# Substitutions in a nanobody designed against a bacterial DUF86 protein

The target is a bacterial DUF86 domain-containing protein.

Target sequence: MAKDPKLYADHLLEAIANIEEDIAGHDFDSFRSDRRAKQLVERNLEIISEASRRLPDRLKAKENEIEWKAIAGIGNILRHDYHDSHPVILWETCKKDLARLKAAVIRIRRELAREKSRDRDLSL

Starting nanobody, numbered sequentially along its chain: QLQLVESGGGLVQAGGSMRLSCAASGSSSTNNMGWHRQAPGKQRELVAAISLWVLSYDDSVKGRFTISRDNTKNTVYLQMNSLKVEDTAVYYCARKAFFSDEYAYWGQGTQVTVSS

In silico complex, binder last:
Amino acid sequence: MAKDPKLYADHLLEAIANIEEDIAGHDFDSFRSDRRAKQLVERNLEIISEASRRLPDRLKAKENEIEWKAIAGIGNILRHDYHDSHPVILWETCKKDLARLKAAVIRIRRELAREKSRDRDLSL
Amino acid sequence: QLQLVESGGGLVQAGGSMRLSCAASGSSSTNNMGWHRQAPGKQRELVAAISLWVLSYDDSVKGRFTISRDNTKNTVYLQMNSLKVEDTAVYYCARKAFFSDEYAYWGQGTQVTVSS
């Protein structure tokens, strides 16, 4: 059976927090020239992508401002994009879209916790 | 060179539906694209946008319009339902320039006319 989906919500939020820390103090020019920062952001975006695919579709559907298919496929976008536009995509993701995703996943995690508590009550 | 070509406009009765398409050629992505509209005598206004994974809408169209995309066709769509006469406008597909919140690349526009 699949692992507890709350675990994947936790992994997703941890990856978001890591990205927030990795870009702290950067502007785009300093980020673009920092190979390590870009690699760390890429790594955490891949974790976000994988964890997002493990969240229940019913809960993702309630978060209709998030294009979940785009998040699930971000690894393909990163691998297929031309190198000149890649740092722009990384930076814009981090600066523009990450906060909306964070808020949506916090709501999903809260609902998963409610469901787990309810299931425990029924089984006892 | 990025070129944006809108299609799907025309005449529709109030309450009806219409889908606009925007083909993006010369680009490998549909990121940071949006639909704008300009009614006669009015300023151009943003209607709906896609960033990387966030969809946003003007309050006047929320619940009635849906932006979507098909990256295999390099195409962005605007599904317009429950159309009103005030939705009558020229609709433009646009994409942002790097490091800008402003749209820099524009299509030629497609007319949408909603009759009562």

All structures and binding changes here are computed predictions, not laboratory measurements.

## W53→R

In terms of binding, is W53→R an improvement or a regression over the starting design?

Prediction: A regression. In the binder's CDR2 loop, W53 nestles among target L45, I71, I74, L98 and L101. With arginine, the binder cannot be placed reliably, probably because this hydrophobic pocket suits a charge poorly. The starting design remains the baseline, the best design so far.

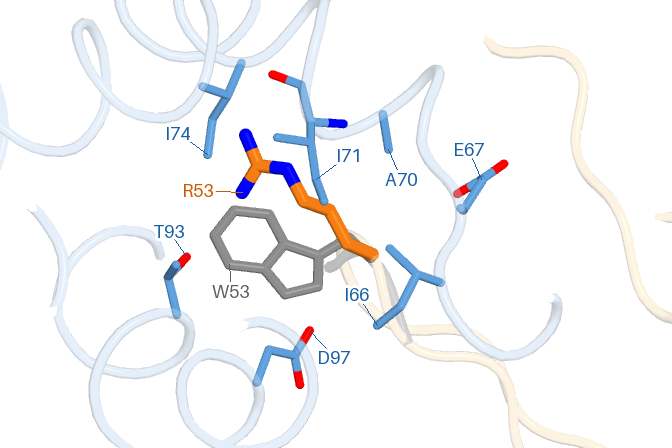
W53→R near target I71, I74 and D97, with the old side chain gray, the new one orange and target residues blue. The close-ups each come from a single predicted structure, whose polar contacts are dashed; only those that persist from model to model count as bonds in the text.

## N32→R + L52→R

Is N32→R + L52→R likely to hurt the interaction?

Prediction: Yes, it likely does. Binder N32, in CDR1, hydrogen-bonds to target E92, while L52 rests against target I89 and T93. The mutant has no dependable binding arrangement. Two long, charged side chains may crowd this surface, though either could be responsible.

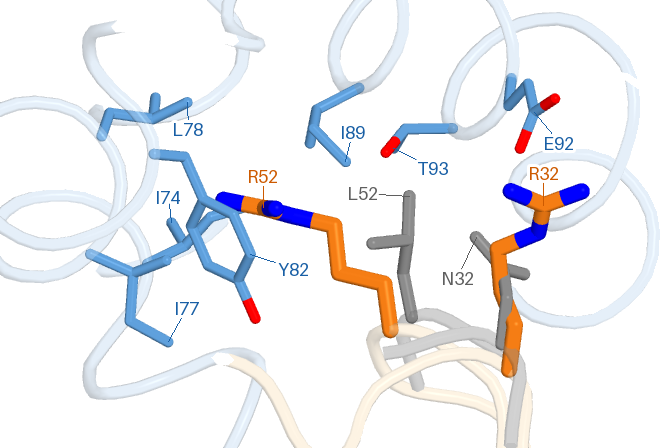
N32→R + L52→R near target I89, E92 and T93.

## L55→N

Does the L55→N mutant lose or gain affinity?

Prediction: It loses affinity. Binder L55 makes a backbone hydrogen bond with target E65 and lies against E67. Placement becomes uncertain with asparagine, which may cover the carbon stretch of that glutamate less well than leucine.

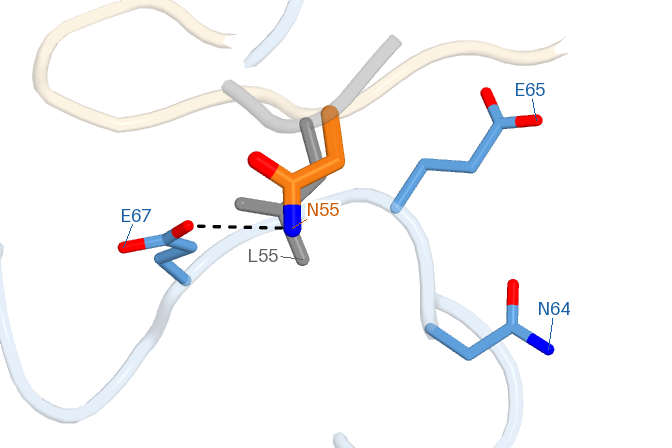
L55→N beside target N64, E65 and E67.

## D101→Y

Is D101→Y a step forward or back for binding?

Prediction: A step back. Binder D101, in CDR3, only grazes target K96, yet the mutant has no reliable docking position. Losing a negative charge near lysine might matter, but so faint a contact does not explain the result.

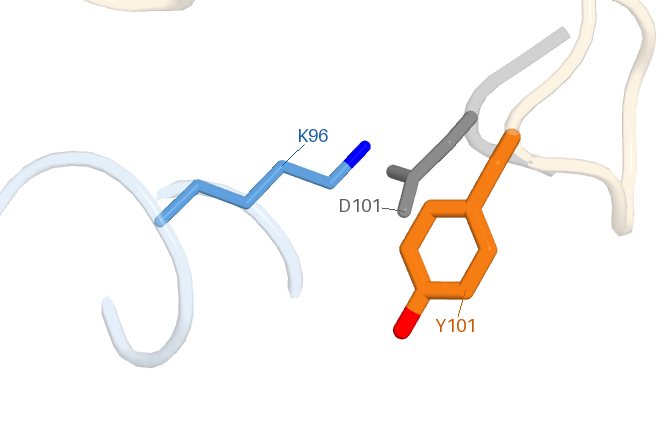
D101→Y near target K96.

## F98→D

Would F98→D harm the interaction?

Prediction: No, it should help greatly. Both side chains at this CDR3 position touch target V88, and aspartate even brings a like charge close to target E92. Elsewhere, binder V54 gains a backbone hydrogen bond to target D97, and binder F99 gains contact with E92. The local contacts offer no explanation, but a smaller residue may let the loops settle better. F98→D joins the baseline.

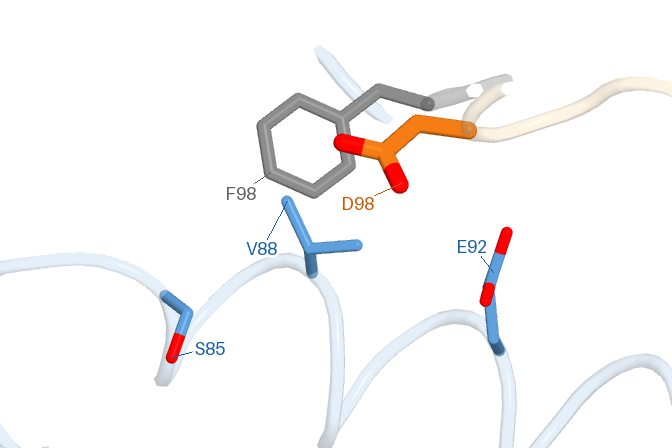
F98→D beside target S85, V88 and E92.

## L52→H + W53→F

Does L52→H + W53→F raise or lower affinity?

Prediction: It raises affinity. Histidine keeps leucine's contacts with target E92, T93 and D97. Phenylalanine occupies the hydrophobic pocket, trading target L45 for I74 and giving up tryptophan's side-chain hydrogen bond to the D97 backbone. The pair may fit more comfortably, but neither can be credited alone. Both are carried forward.

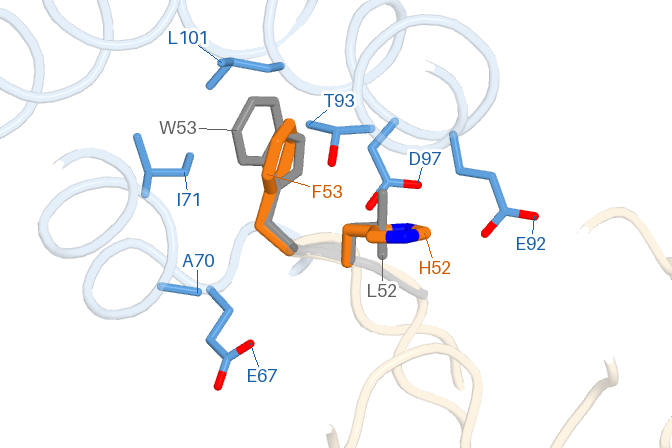
L52→H + W53→F among target I71, E92, T93, D97 and L101.

## N32→V + L55→I

Is N32→V + L55→I an improvement or a regression over the baseline?

Prediction: A large regression. Valine cannot make asparagine's hydrogen bond to target E92. Isoleucine keeps the backbone bond to target E65 but no longer rests against that residue. Binder H52 also loses contact with E92 and V54 its bond to target D97, although binder S100 gains a backbone bond to target K96. Either substitution could be shifting the loops.

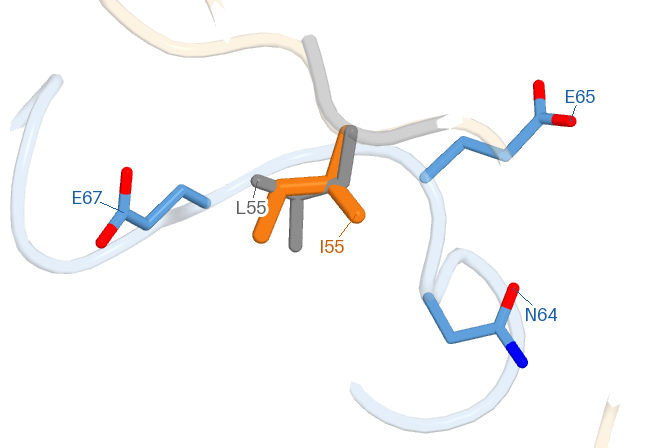
L55→I beside target N64, E65 and E67.

## H52→D

Is H52→D likely to weaken binding?

Prediction: Yes, severely. Aspartate adds hydrogen bonds to target T93, but loses histidine's contact with target E92 and puts a negative charge beside target D97. Repulsion on this acidic surface plausibly outweighs the extra bonds.

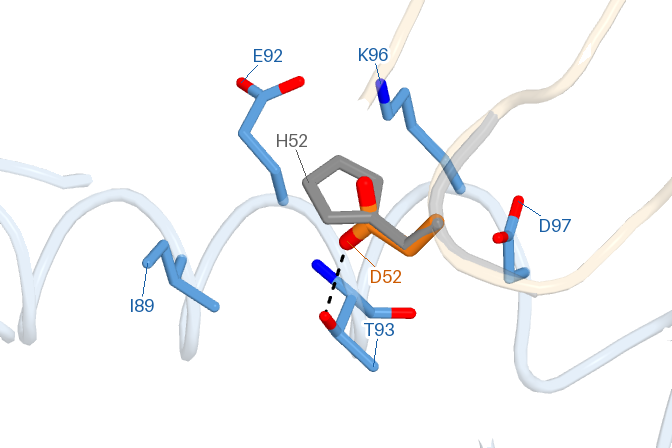
H52→D near target E92, T93 and D97.

## F53→K + L55→T

Does the F53→K + L55→T mutant gain or lose affinity?

Prediction: It loses a great deal. The ring in the pocket and the leucine against target E65 and E67 both disappear, and no convincing complex emerges. Burying lysine is probably costly, and threonine may add to the loss.

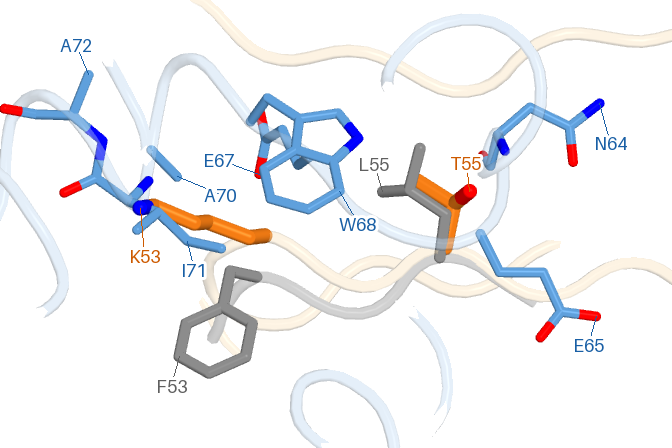
F53→K + L55→T near target E65, E67 and I71.

## H52→K + F53→S

For binding, is H52→K + F53→S better or worse than the baseline?

Prediction: Far worse. The two binder rings normally span the surface from target E92 to the hydrophobic pocket, and without them the binder's position is unresolved. Serine would likely leave the pocket mostly empty, while lysine's share is unknown.

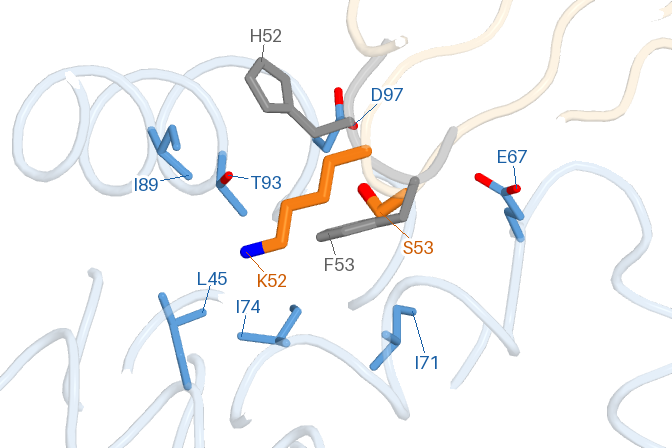
H52→K + F53→S near target I71, I74, T93 and D97.

## S51→T + F53→L

Should we expect S51→T + F53→L to hurt the interaction?

Prediction: Yes, it likely does. Threonine preserves serine's hydrogen bond to target D97. Leucine still meets target I71 and I74 and picks up A70, but no longer reaches L98 or L101. Binder V54 also loses its bond to D97. Incomplete pocket filling is a plausible cause, though threonine may contribute.

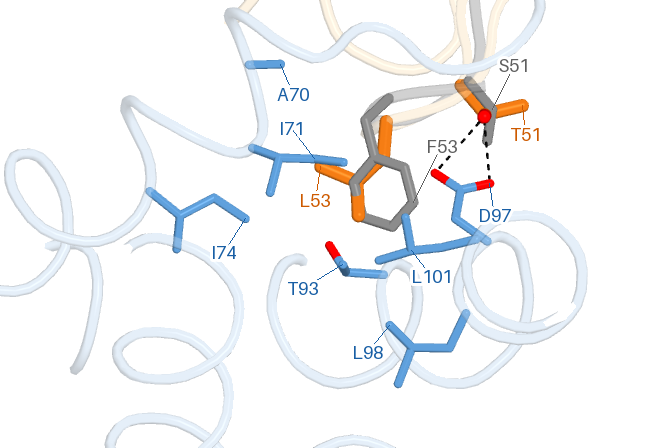
S51→T + F53→L among target A70, I71, D97, L98 and L101.

## F53→R + L55→P

Does affinity rise or fall with F53→R + L55→P?

Prediction: It falls sharply, and the modelled complex is unreliable. Arginine again brings charge to the pocket position, while proline lacks a backbone NH and could disrupt the pairing with target E65.

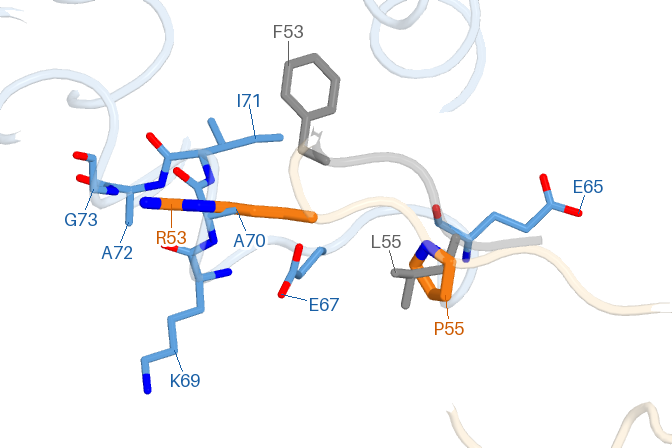
F53→R + L55→P near target E65, E67, A70 and I71.

## F99→L

Is F99→L an improvement or a regression in binding?

Prediction: An improvement. Leucine retains the contacts with target F28 and V88 and the backbone hydrogen bond to E92, while shedding the ring's packing against target W91 and E92. A smaller hydrophobic group may fit this patch more easily, although the contacts alone do not show why. F99→L enters the baseline.

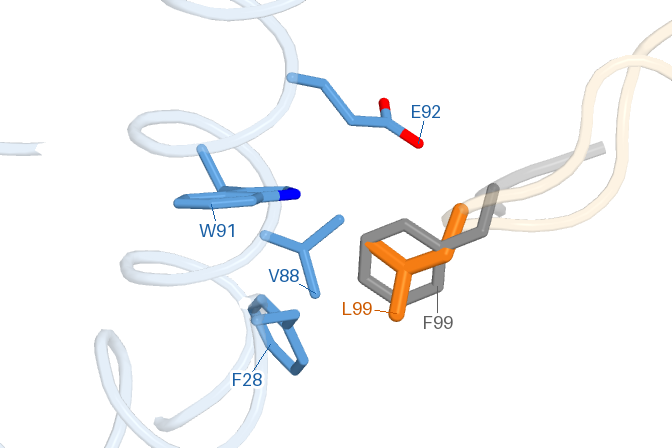
F99→L beside target F28, V88, W91 and E92.

## N32→S

Is N32→S likely to hurt the interaction?

Prediction: No, it probably stays about the same. Serine loses the hydrogen bond to target E92 and merely brushes it. A new salt bridge between binder D101 and target K96 may compensate. The baseline keeps N32.

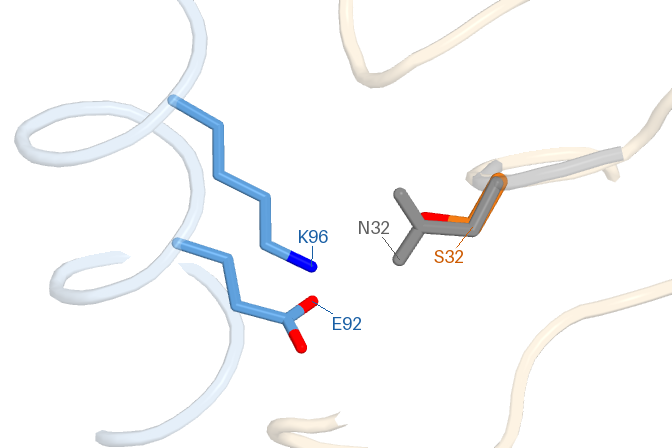
N32→S near target E92 and K96.

## L55→I + D101→I

Does the L55→I + D101→I mutant lose or gain affinity?

Prediction: It loses substantially. Binder I55 again keeps the backbone bond to target E65 without leucine's packing there, and I101 gives up aspartate's faint contact with target K96. Both mutants containing I55 fare badly, hinting that branching near the backbone fits poorly, but neither isolates it.

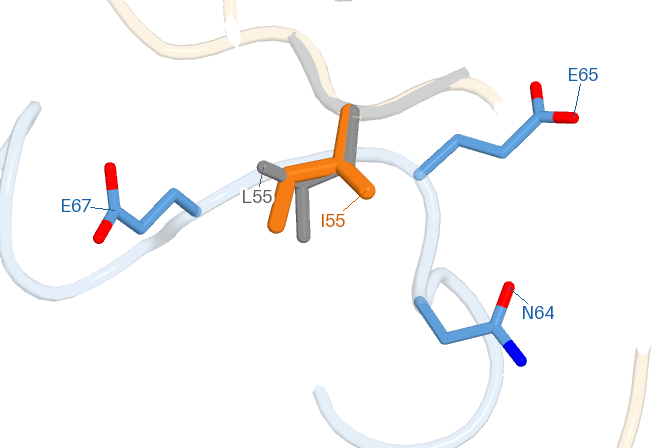
L55→I near target N64, E65 and E67.

## L55→A

Is L55→A an advance or a setback for binding?

Prediction: A setback. Alanine preserves the backbone bond to target E65 but loses the packing against E65 and E67, and binder V54 loses its bond to target D97. This single substitution suggests that leucine's side chain matters in its own right.

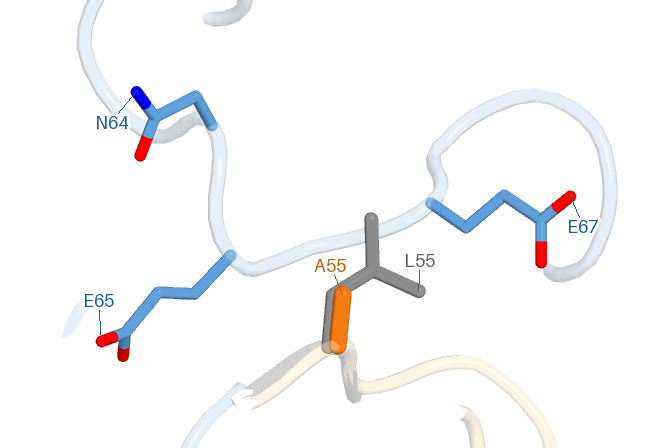
L55→A beside target N64, E65 and E67.

## V54→K + D98→L

Would V54→K + D98→L weaken the interaction?

Prediction: Yes, greatly. Binder V54 sits against target D97 and R100, and binder D98 against target V88. The mutant yields no trustworthy placement. Lysine may be repelled by R100, or leucine may undo the benefit of aspartate, but the effects cannot be separated.

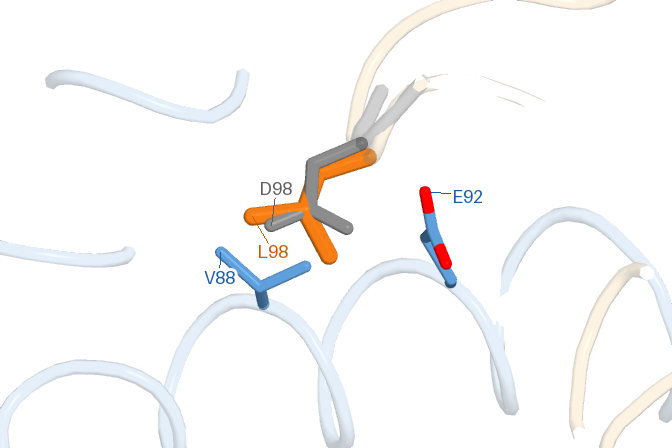
D98→L near target V88 and E92.

## L52→H + W53→F + F98→D + F99→L

The best design carries these four substitutions and is predicted to bind far better than the start, with a confidently modelled interface.

Final sequence: QLQLVESGGGLVQAGGSMRLSCAASGSSSTNNMGWHRQAPGKQRELVAAISHFVLSYDDSVKGRFTISRDNTKNTVYLQMNSLKVEDTAVYYCARKADLSDEYAYWGQGTQVTVSS

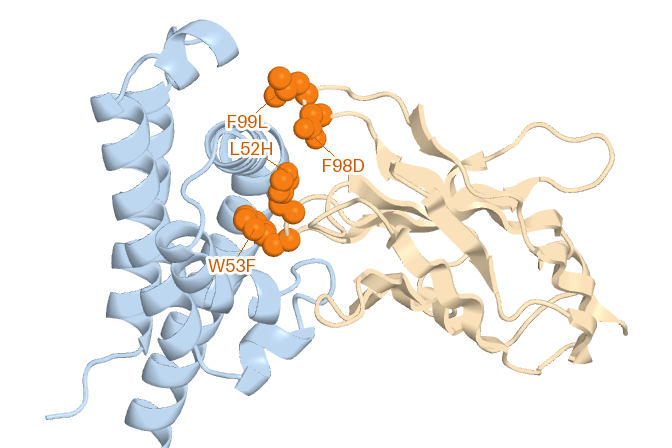
The whole final complex, with the target pale blue, the binder pale orange and side chains that differ from the start as orange spheres.

## What this target wants from a binder

The predictions favor an interface centred on CDR2, with an aromatic residue at binder position 53 filling the pocket around target I71, I74 and L101. Phenylalanine paired with H52 does best. Around it, binder S51 and the backbone of residues 52 to 54 hydrogen-bond to target D97, while backbone pairing with target E65 and E67 holds the loop's edge. Leucine is favored at binder position 55, where it lies against both glutamates.

In CDR3, the predictions prefer aspartate at 98 and leucine at 99 to phenylalanines, near target V88 and F28. In CDR1, position 32 accepts either asparagine or serine, both small and polar.

They disfavor charged or small residues at binder position 53, a negative charge at 52 beside target D97, and shorter or polar replacements at 55. Mutants with lysine at 54, or tyrosine or isoleucine at 101, also fare worse, for less certain reasons. Overall, good fit and compatible charge appear to count for more than added bulk or extra hydrogen bonds.